Nanobody variants against a bacterial DUF4186 domain-containing protein

A phenylalanine sits among charged side chains on a helix of the target, a bacterial DUF4186 domain-containing protein, offering a nanobody both oily and polar surface. All structures and binding effects described here are predicted by computation, and none is measured in a laboratory.

Target sequence: MNTFDPLFARLSRSPFRSRFRLGTKERQYCWDKGAEVIDQHAADFVAKRLAPAAPVNDGKQTPMRGHPVFIAQHATATCCRGCLAKWHNIAQGQPLSDEQQQYVVAVIHHWLVLQMNTP

Starting nanobody: EVQLVESGGGLVQPGGSLTLSCAASGSIDNLIHMAWYRQAPGKKRELVAEIYSFDFIDYMDSVKGRFTISRDNAKNSVYLQMNSLRAEDTAVYYCAAYFRRRRREYTPHWGQGTLVTVSS

This is the structural model for those sequences.
């Protein structure tokens, strides 16, 4: 049983969110770096790109490709402040708290673990 | 405690090239990210290019294919190679450095800026 089971059940019903997969290159990157390093990358991305009250790239905070974390963010609806409000009940207009940033990183981590455990 | 020293700005003709440099010194532990911003008169400061310590790189759309950011980890320096310069690239270019933090808001350290003028 996992704390995120209800969230991930909802994500699985979204045609857009449920299509995201790690490809061969992204999976290799995760293996090469290890989970601890990938979690630190996620924390750095979230702090810089997502946490500000008014992020610079209005609604386009997360690239579609280029890092396994970005794919995870689109898959889990942690990719922009609007998505955080809609899917995670995290209001727009204020910086993310430390706890909110840790929550987002934990969601990203969970999706990545599920992907890496899929043959 | 952190010092950022920019160089390389100047006057260049359209289609020309410049290389901007920024060196970070002082208390540089936990440096995770360096970036170039620019600000033209009467406009907001905008992110041009960024590079993370783990080598993720991103560019604003209007400079993709023309600008290249790179890093020398031994010197804690970041470079911006600017090719095919256009009049709209005229701005003061600022180096920014970001450190891993526990605070809510991610606040950069700024350099003083270096002027790039693209003019016939």
């Amino acid at each position: 049983m996992n704390t995120f089971d209800p969230l991930f059940a909802r994500l699985s019903r979204s045609p857009f969110r449920s299509r995201f997969r790690l490809g061969t290159k992204e999976r290799q990157y995760c293996w090469d770096k290890g989970a601890e390093v990938i979690d630190q990358h996620a924390a750095d991305f979230v702090a810089k790109r997502l946490a500000p009250a008014a992020p610079v790239n209005d609604g386009k905070q997360t690239p579609m490709r280029g890092h396994p974390v970005f794919i995870a963010q689109h898959a889990t609806a942690t990719c922009c402040r609007g998505c955080l409000a809609k899917w995670h009940n995290i209001a727009q207009g204020q910086p993310l708290s430390d706890e909110q940033q840790q929550y987002v990183v934990a969601v990203i981590h969970h999706w990545l673990v599920l992907q890496m455990n899929t043959p | 405690e952190v010092q950022l020293v920019e160089s390389g700005g100047g006057l260049v003709q359209p289609g020309g090239s410049l290389t901007l440099s920024c060196a970070a010194s002082g208390s540089i532990d936990n440096l995770i990210h360096m970036a170039w911003y620019r600000q033209a008169p009467g406009k907001k400061r905008e992110l041009v290019a960024e590079i993370y310590s783990f080598d993720f790189i991103d560019y604003m759309d209007s400079v993709k294919g023309r600008f290249t950011i790179s890093r020398d980890n031994a010197k804690n320096s970041v470079y911006l190679q600017m090719n095919s310069l256009r009049a709209e690239d005229t701005a003061v270019y600022y180096c920014a450095a970001y450190f891993r933090r526990r605070r809510r808001e991610y606040t950069p350290h700024w350099g003083q800026g270096t002027l790039v003028t693209v003019s016939s």

Residues are numbered sequentially along each chain, not by an antibody scheme. Each variant is compared with the parent sequence, meaning the best design up to that point, and a mutation is carried forward only where stated.

1. Does F56T, which replaces a CDR2 ring resting on target F45 and F70, make the nanobody less effective at binding? Yes, it is predicted to be less effective. The variant cannot be placed confidently on the target, but threonine is probably too small and polar to cover these aromatic residues.

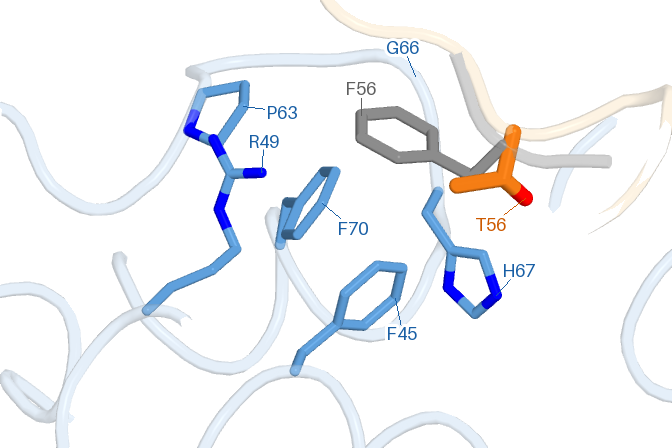
F56T laid onto the parent's pose, with the old side chain gray, the new one orange and target residues, including F45 and F70, blue. Dashes in these pictures mark polar contacts in a single prediction; only those that persist from model to model count as bonds in the text.

2. In CDR1, I32 lies against target D44. Is I32H tolerated without loss of affinity? No, predicted affinity falls. No reliable binding pose emerges, so it is only a guess that the rigid imidazole fits this spot less well than an aliphatic chain.

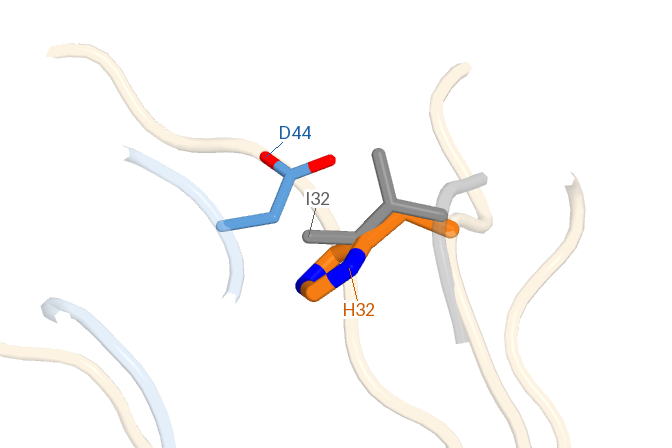
I32H beside target D44.

3. Will F56L, at the binder position that contacts target F45 and F70, let the nanobody engage more strongly? No, it is expected to engage less strongly. Its placement is uncertain, but since leucine and threonine both fall short, the site seems to favor a broad aromatic face over hydrophobicity alone.

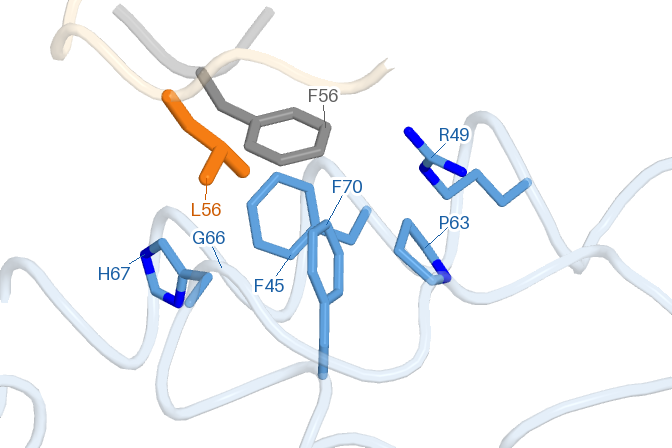
F56L near target F45, P63 and F70.

4. F54 in CDR2 touches target H41, D44 and F45. Should the F54Y variant be considered a downgrade from the parent sequence? No, it is modelled as essentially a lateral move. Tyrosine still meets H41 and F45 and hydrogen-bonds to D44, while binder F56 picks up target P63. The shared ring probably matters more than the hydroxyl.

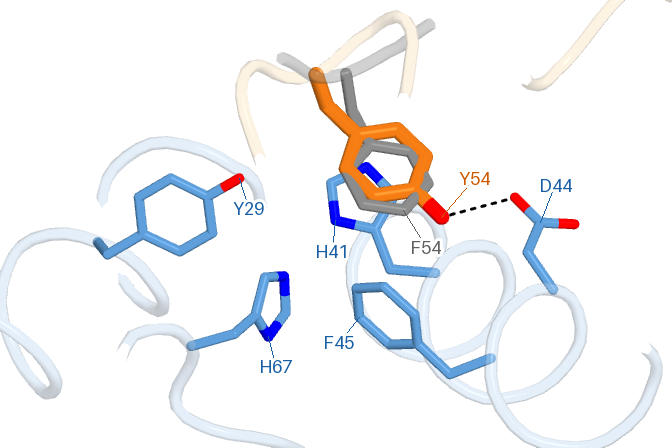
F54Y with target H41, D44 and F45.

5. Does F54L, which takes that ring away from target H41, D44 and F45, render the binder less effective? Yes, computed binding is weaker. There is no trustworthy pose to inspect, though the contrast with tyrosine suggests that this position needs an aromatic side chain.

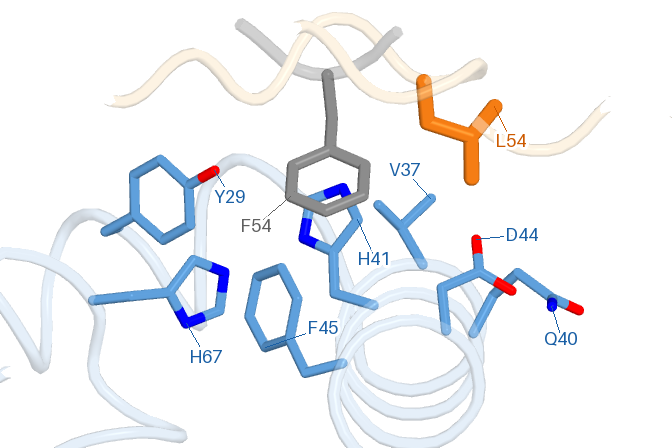
F54L among target Y29, H41, D44 and F45.

6. R104 in CDR3 only grazes target S97, D98 and Q101. Is R104F tolerated without loss of affinity? Yes, and predicted affinity even improves greatly, so this variant becomes the parent sequence. The ring nestles among target A43, D98, Q101, Q102 and V105, probably burying surface that the charged arginine leaves open. Binder R102 gains a salt bridge to target D98, and binder R103 gains one to target D39 plus a hydrogen bond to Q102. Binder F54 and Y106 lose their contacts with target D44 and K48, respectively.

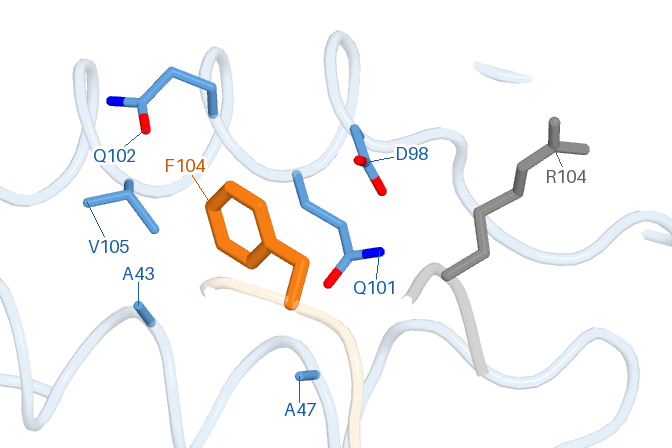
R104F with target A43, D98, Q101, Q102 and V105, the earlier binder laid onto the new pose.

7. Will F104L, exchanging the ring that sits among target A43, D98, Q101, Q102 and V105, strengthen engagement? No, modelled engagement is far weaker. Leucine merely brushes target L96, D98 and Q101, and the new polar links from binder R102 and R103 disappear. A flat ring may be needed to seat this stretch of CDR3.

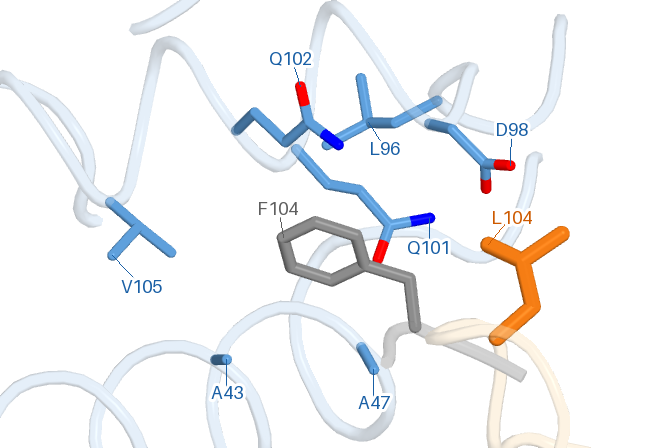
F104L near target L96, D98, Q101 and V105.

8. Y106 in CDR3 now lies against target D44 and A47 and hydrogen-bonds to D44. Is the Y106L variant a step down from the parent sequence? No, it is a predicted upgrade, and the mutation is kept. Leucine contacts target A47 and K48, although salt bridges from binder E50 to target K48 and from binder R103 to target D39 are lost. A compact nonpolar side chain may simply fit this helix face better.

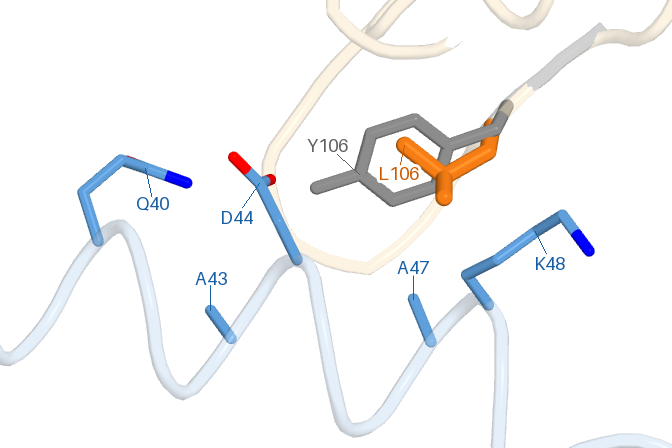
Y106L beside target D44, A47 and K48.

9. Does F104E, which puts an acid where the binder meets target A43, D98, Q101, Q102 and V105, make binding less effective? Yes, far less effective in the prediction. Glutamate finds no lasting contact, and binder R102 and R103 let go of target D98 and A43, respectively. New contacts from binder Y52 to target K48 and R49 do not compensate. Lost packing and repulsion by target D98 are plausible causes.

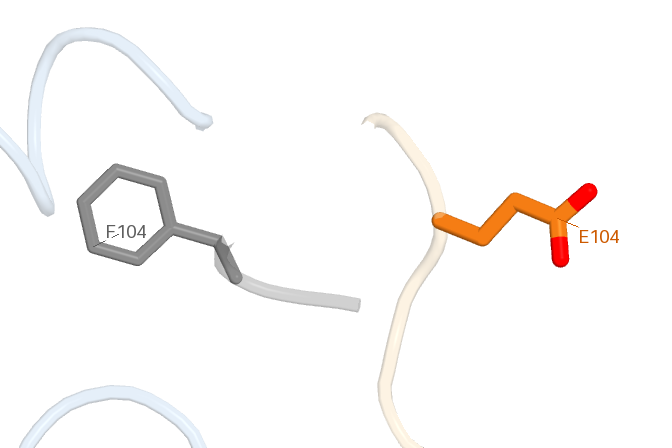
F104E, with the earlier binder laid onto the new pose.

10. Binder L106 rests on target A47 and K48. Can L106W be made without costing affinity? No, computed affinity drops. Tryptophan touches target D44 and K48 but not A47, while binder I32 loses target D44 and binder F56 loses target P63. Leucine now outranks both tyrosine and tryptophan, which suggests that bulky rings fit awkwardly here.

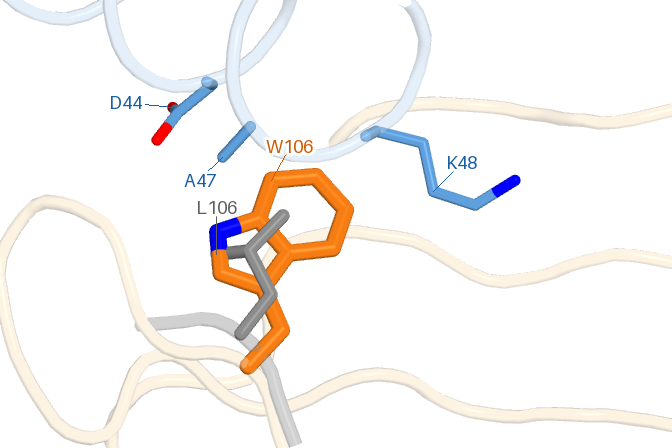
L106W with target D44, A47 and K48.

11. Y52 in CDR2 leans on target F45. Will Y52M let the binder engage more strongly? No, it is predicted to engage far less strongly. Methionine reaches target F45, R49 and F70, yet binder F56 loses its hold on F45. The tyrosine ring may organize its aromatic neighbors in a way that a flexible chain cannot, despite that chain's wider reach.

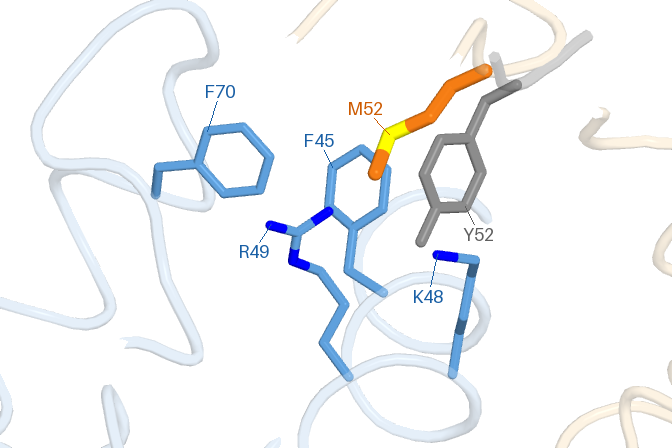
Y52M among target F45, K48, R49 and F70.

12. H33 in CDR1 contacts target K48. Should the H33I variant count as a downgrade? No, it is a computed upgrade and becomes the parent sequence. Isoleucine keeps that contact, binder E50 regains its salt bridge to K48, and binder L106 adds target D44, although contacts with target P63 and Q102 are shed. An aliphatic side chain probably suits the lysine's hydrocarbon stem while leaving its charged tip free to pair.

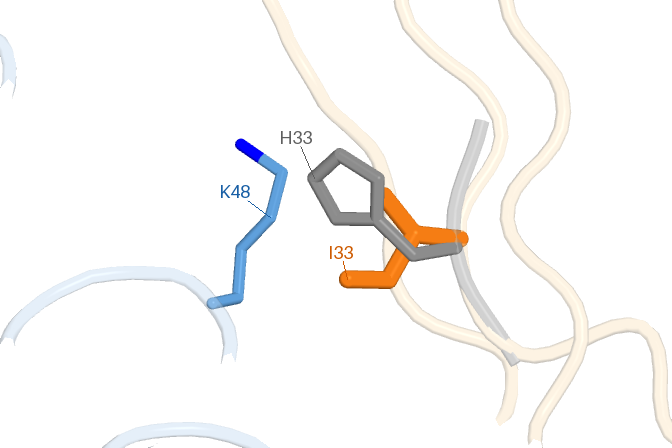
H33I beside target K48.

13. Does R102A, which removes the CDR3 arginine paired with target D98, leave the binder less effective? No, it is predicted to be about equally effective. Alanine makes no persistent contact, so the salt bridge appears dispensable, perhaps because water competes well for both charges.

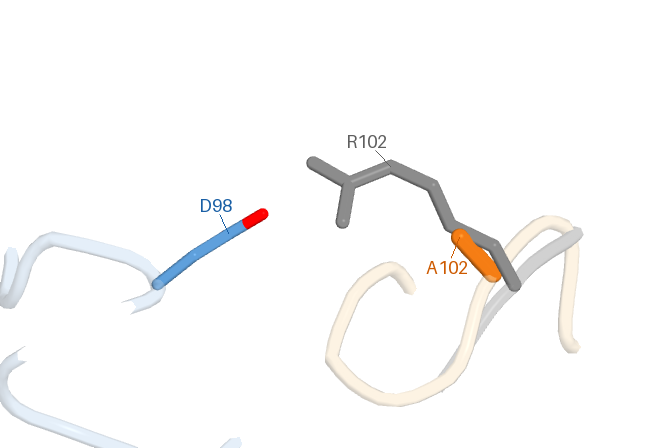
R102A with target D98.

14. Binder I33 lies along target K48. Is I33Q tolerated with affinity intact? No, a loss of affinity is expected. Glutamine only skims K48, the bridge from binder E50 to that lysine breaks, and binder L106 leaves target D44. Both glutamine and histidine trail isoleucine, consistent with a preference for nonpolar packing here.

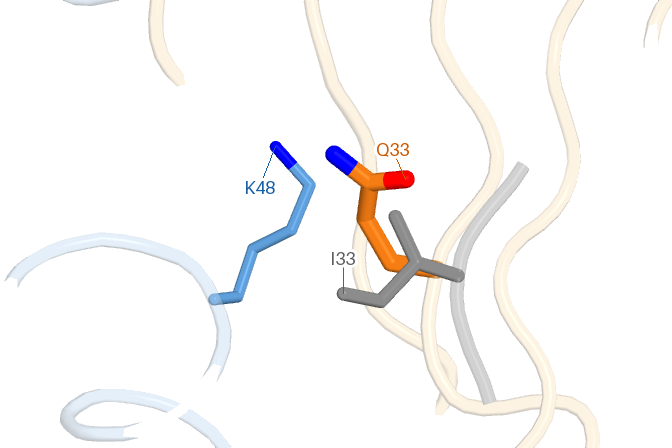
I33Q next to target K48.

15. Will F104Y, adding a hydroxyl to the ring held by target A43, D98, Q101, Q102 and V105, give stronger engagement? No, modelled engagement is about as strong. Tyrosine keeps these contacts except V105 and forms a backbone hydrogen bond with Q101. Set beside arginine, leucine and glutamate, it points to the aromatic ring as the useful feature.

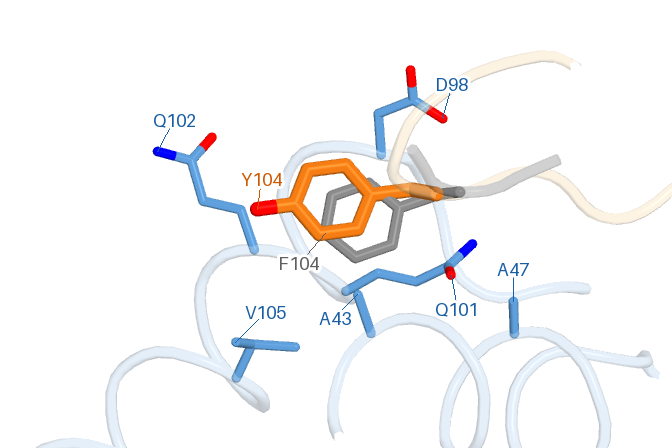
F104Y among target A43, D98, Q101, Q102 and V105.

16. In the current parent sequence, binder F54 touches target H41 and F45. Is the F54L variant a downgrade in this setting? Yes, a large predicted downgrade. Leucine still reaches both residues, but binder F56 separates from target F45. As with binder Y52, the ring may help hold the CDR2 aromatic cluster together.

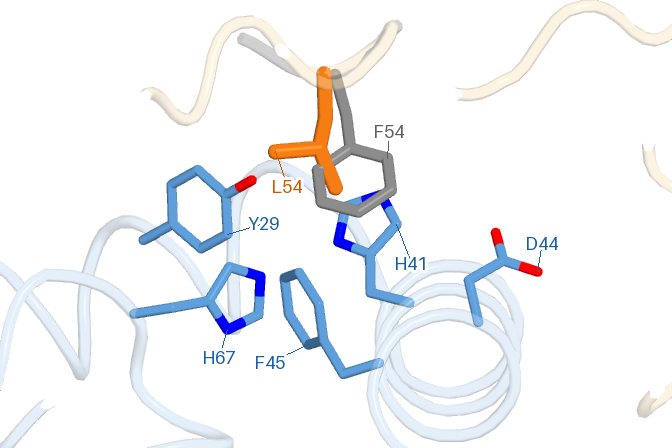
F54L near target H41, D44 and F45.

17. Does I32R, which puts a positive charge where CDR1 rests on target D44, render the binder less effective? No, computed binding is about the same. Arginine keeps the contact and adds a salt bridge to D44, while binder F56, R100 and R103 lose target G66, Q40 and A43, respectively. The gains and losses may cancel, and arginine's flexible stem may stand in for isoleucine better than histidine does.

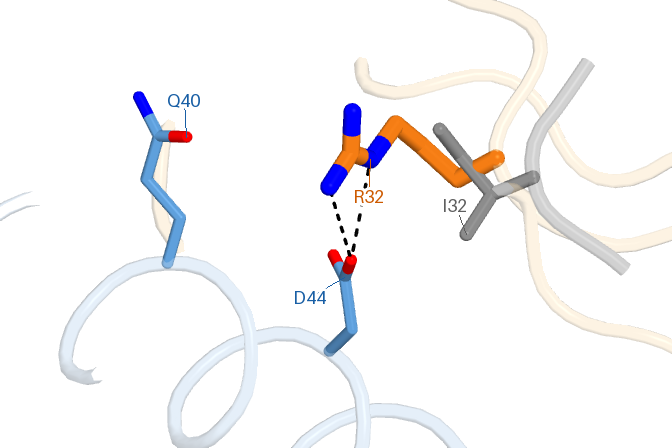
I32R with target Q40 and D44.

The best design overall carries H33I, R104F and Y106L. It is predicted to bind far better than the starting nanobody, and its interface is modelled with confidence.

Final sequence: EVQLVESGGGLVQPGGSLTLSCAASGSIDNLIIMAWYRQAPGKKRELVAEIYSFDFIDYMDSVKGRFTISRDNAKNSVYLQMNSLRAEDTAVYYCAAYFRRRRFELTPHWGQGTLVTVSS

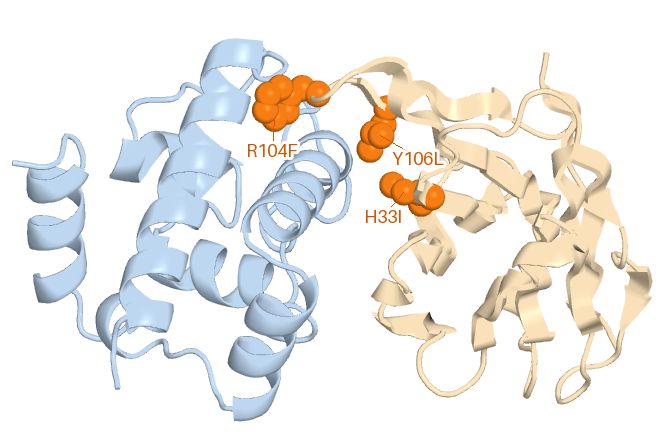
The final complex, with the target pale blue, the binder pale orange and the side chains that differ from the start as orange spheres.

The predictions favor aromatic rings at two places on this target. Binder position 104 takes phenylalanine or tyrosine against the helical surface around target A43, Q101 and Q102. In CDR2, binder Y52, F54 and F56 gather around target F45, with tyrosine serving equally at 54. Along target K48, the preference is for branched aliphatic residues, isoleucine at binder position 33 and leucine at 106.

Around this core, binder E50 pairs with target K48 and R49, binder D58 with target R49, and binder R100 with target D44, though no variant mutates these residues to test their worth. Binder position 102 accepts arginine or alanine, and 32 accepts isoleucine or arginine. In the binder, the predictions argue against non-aromatic replacements at 52, 54, 56 and 104, polar residues at 33, histidine at 32 and bulky rings at 106.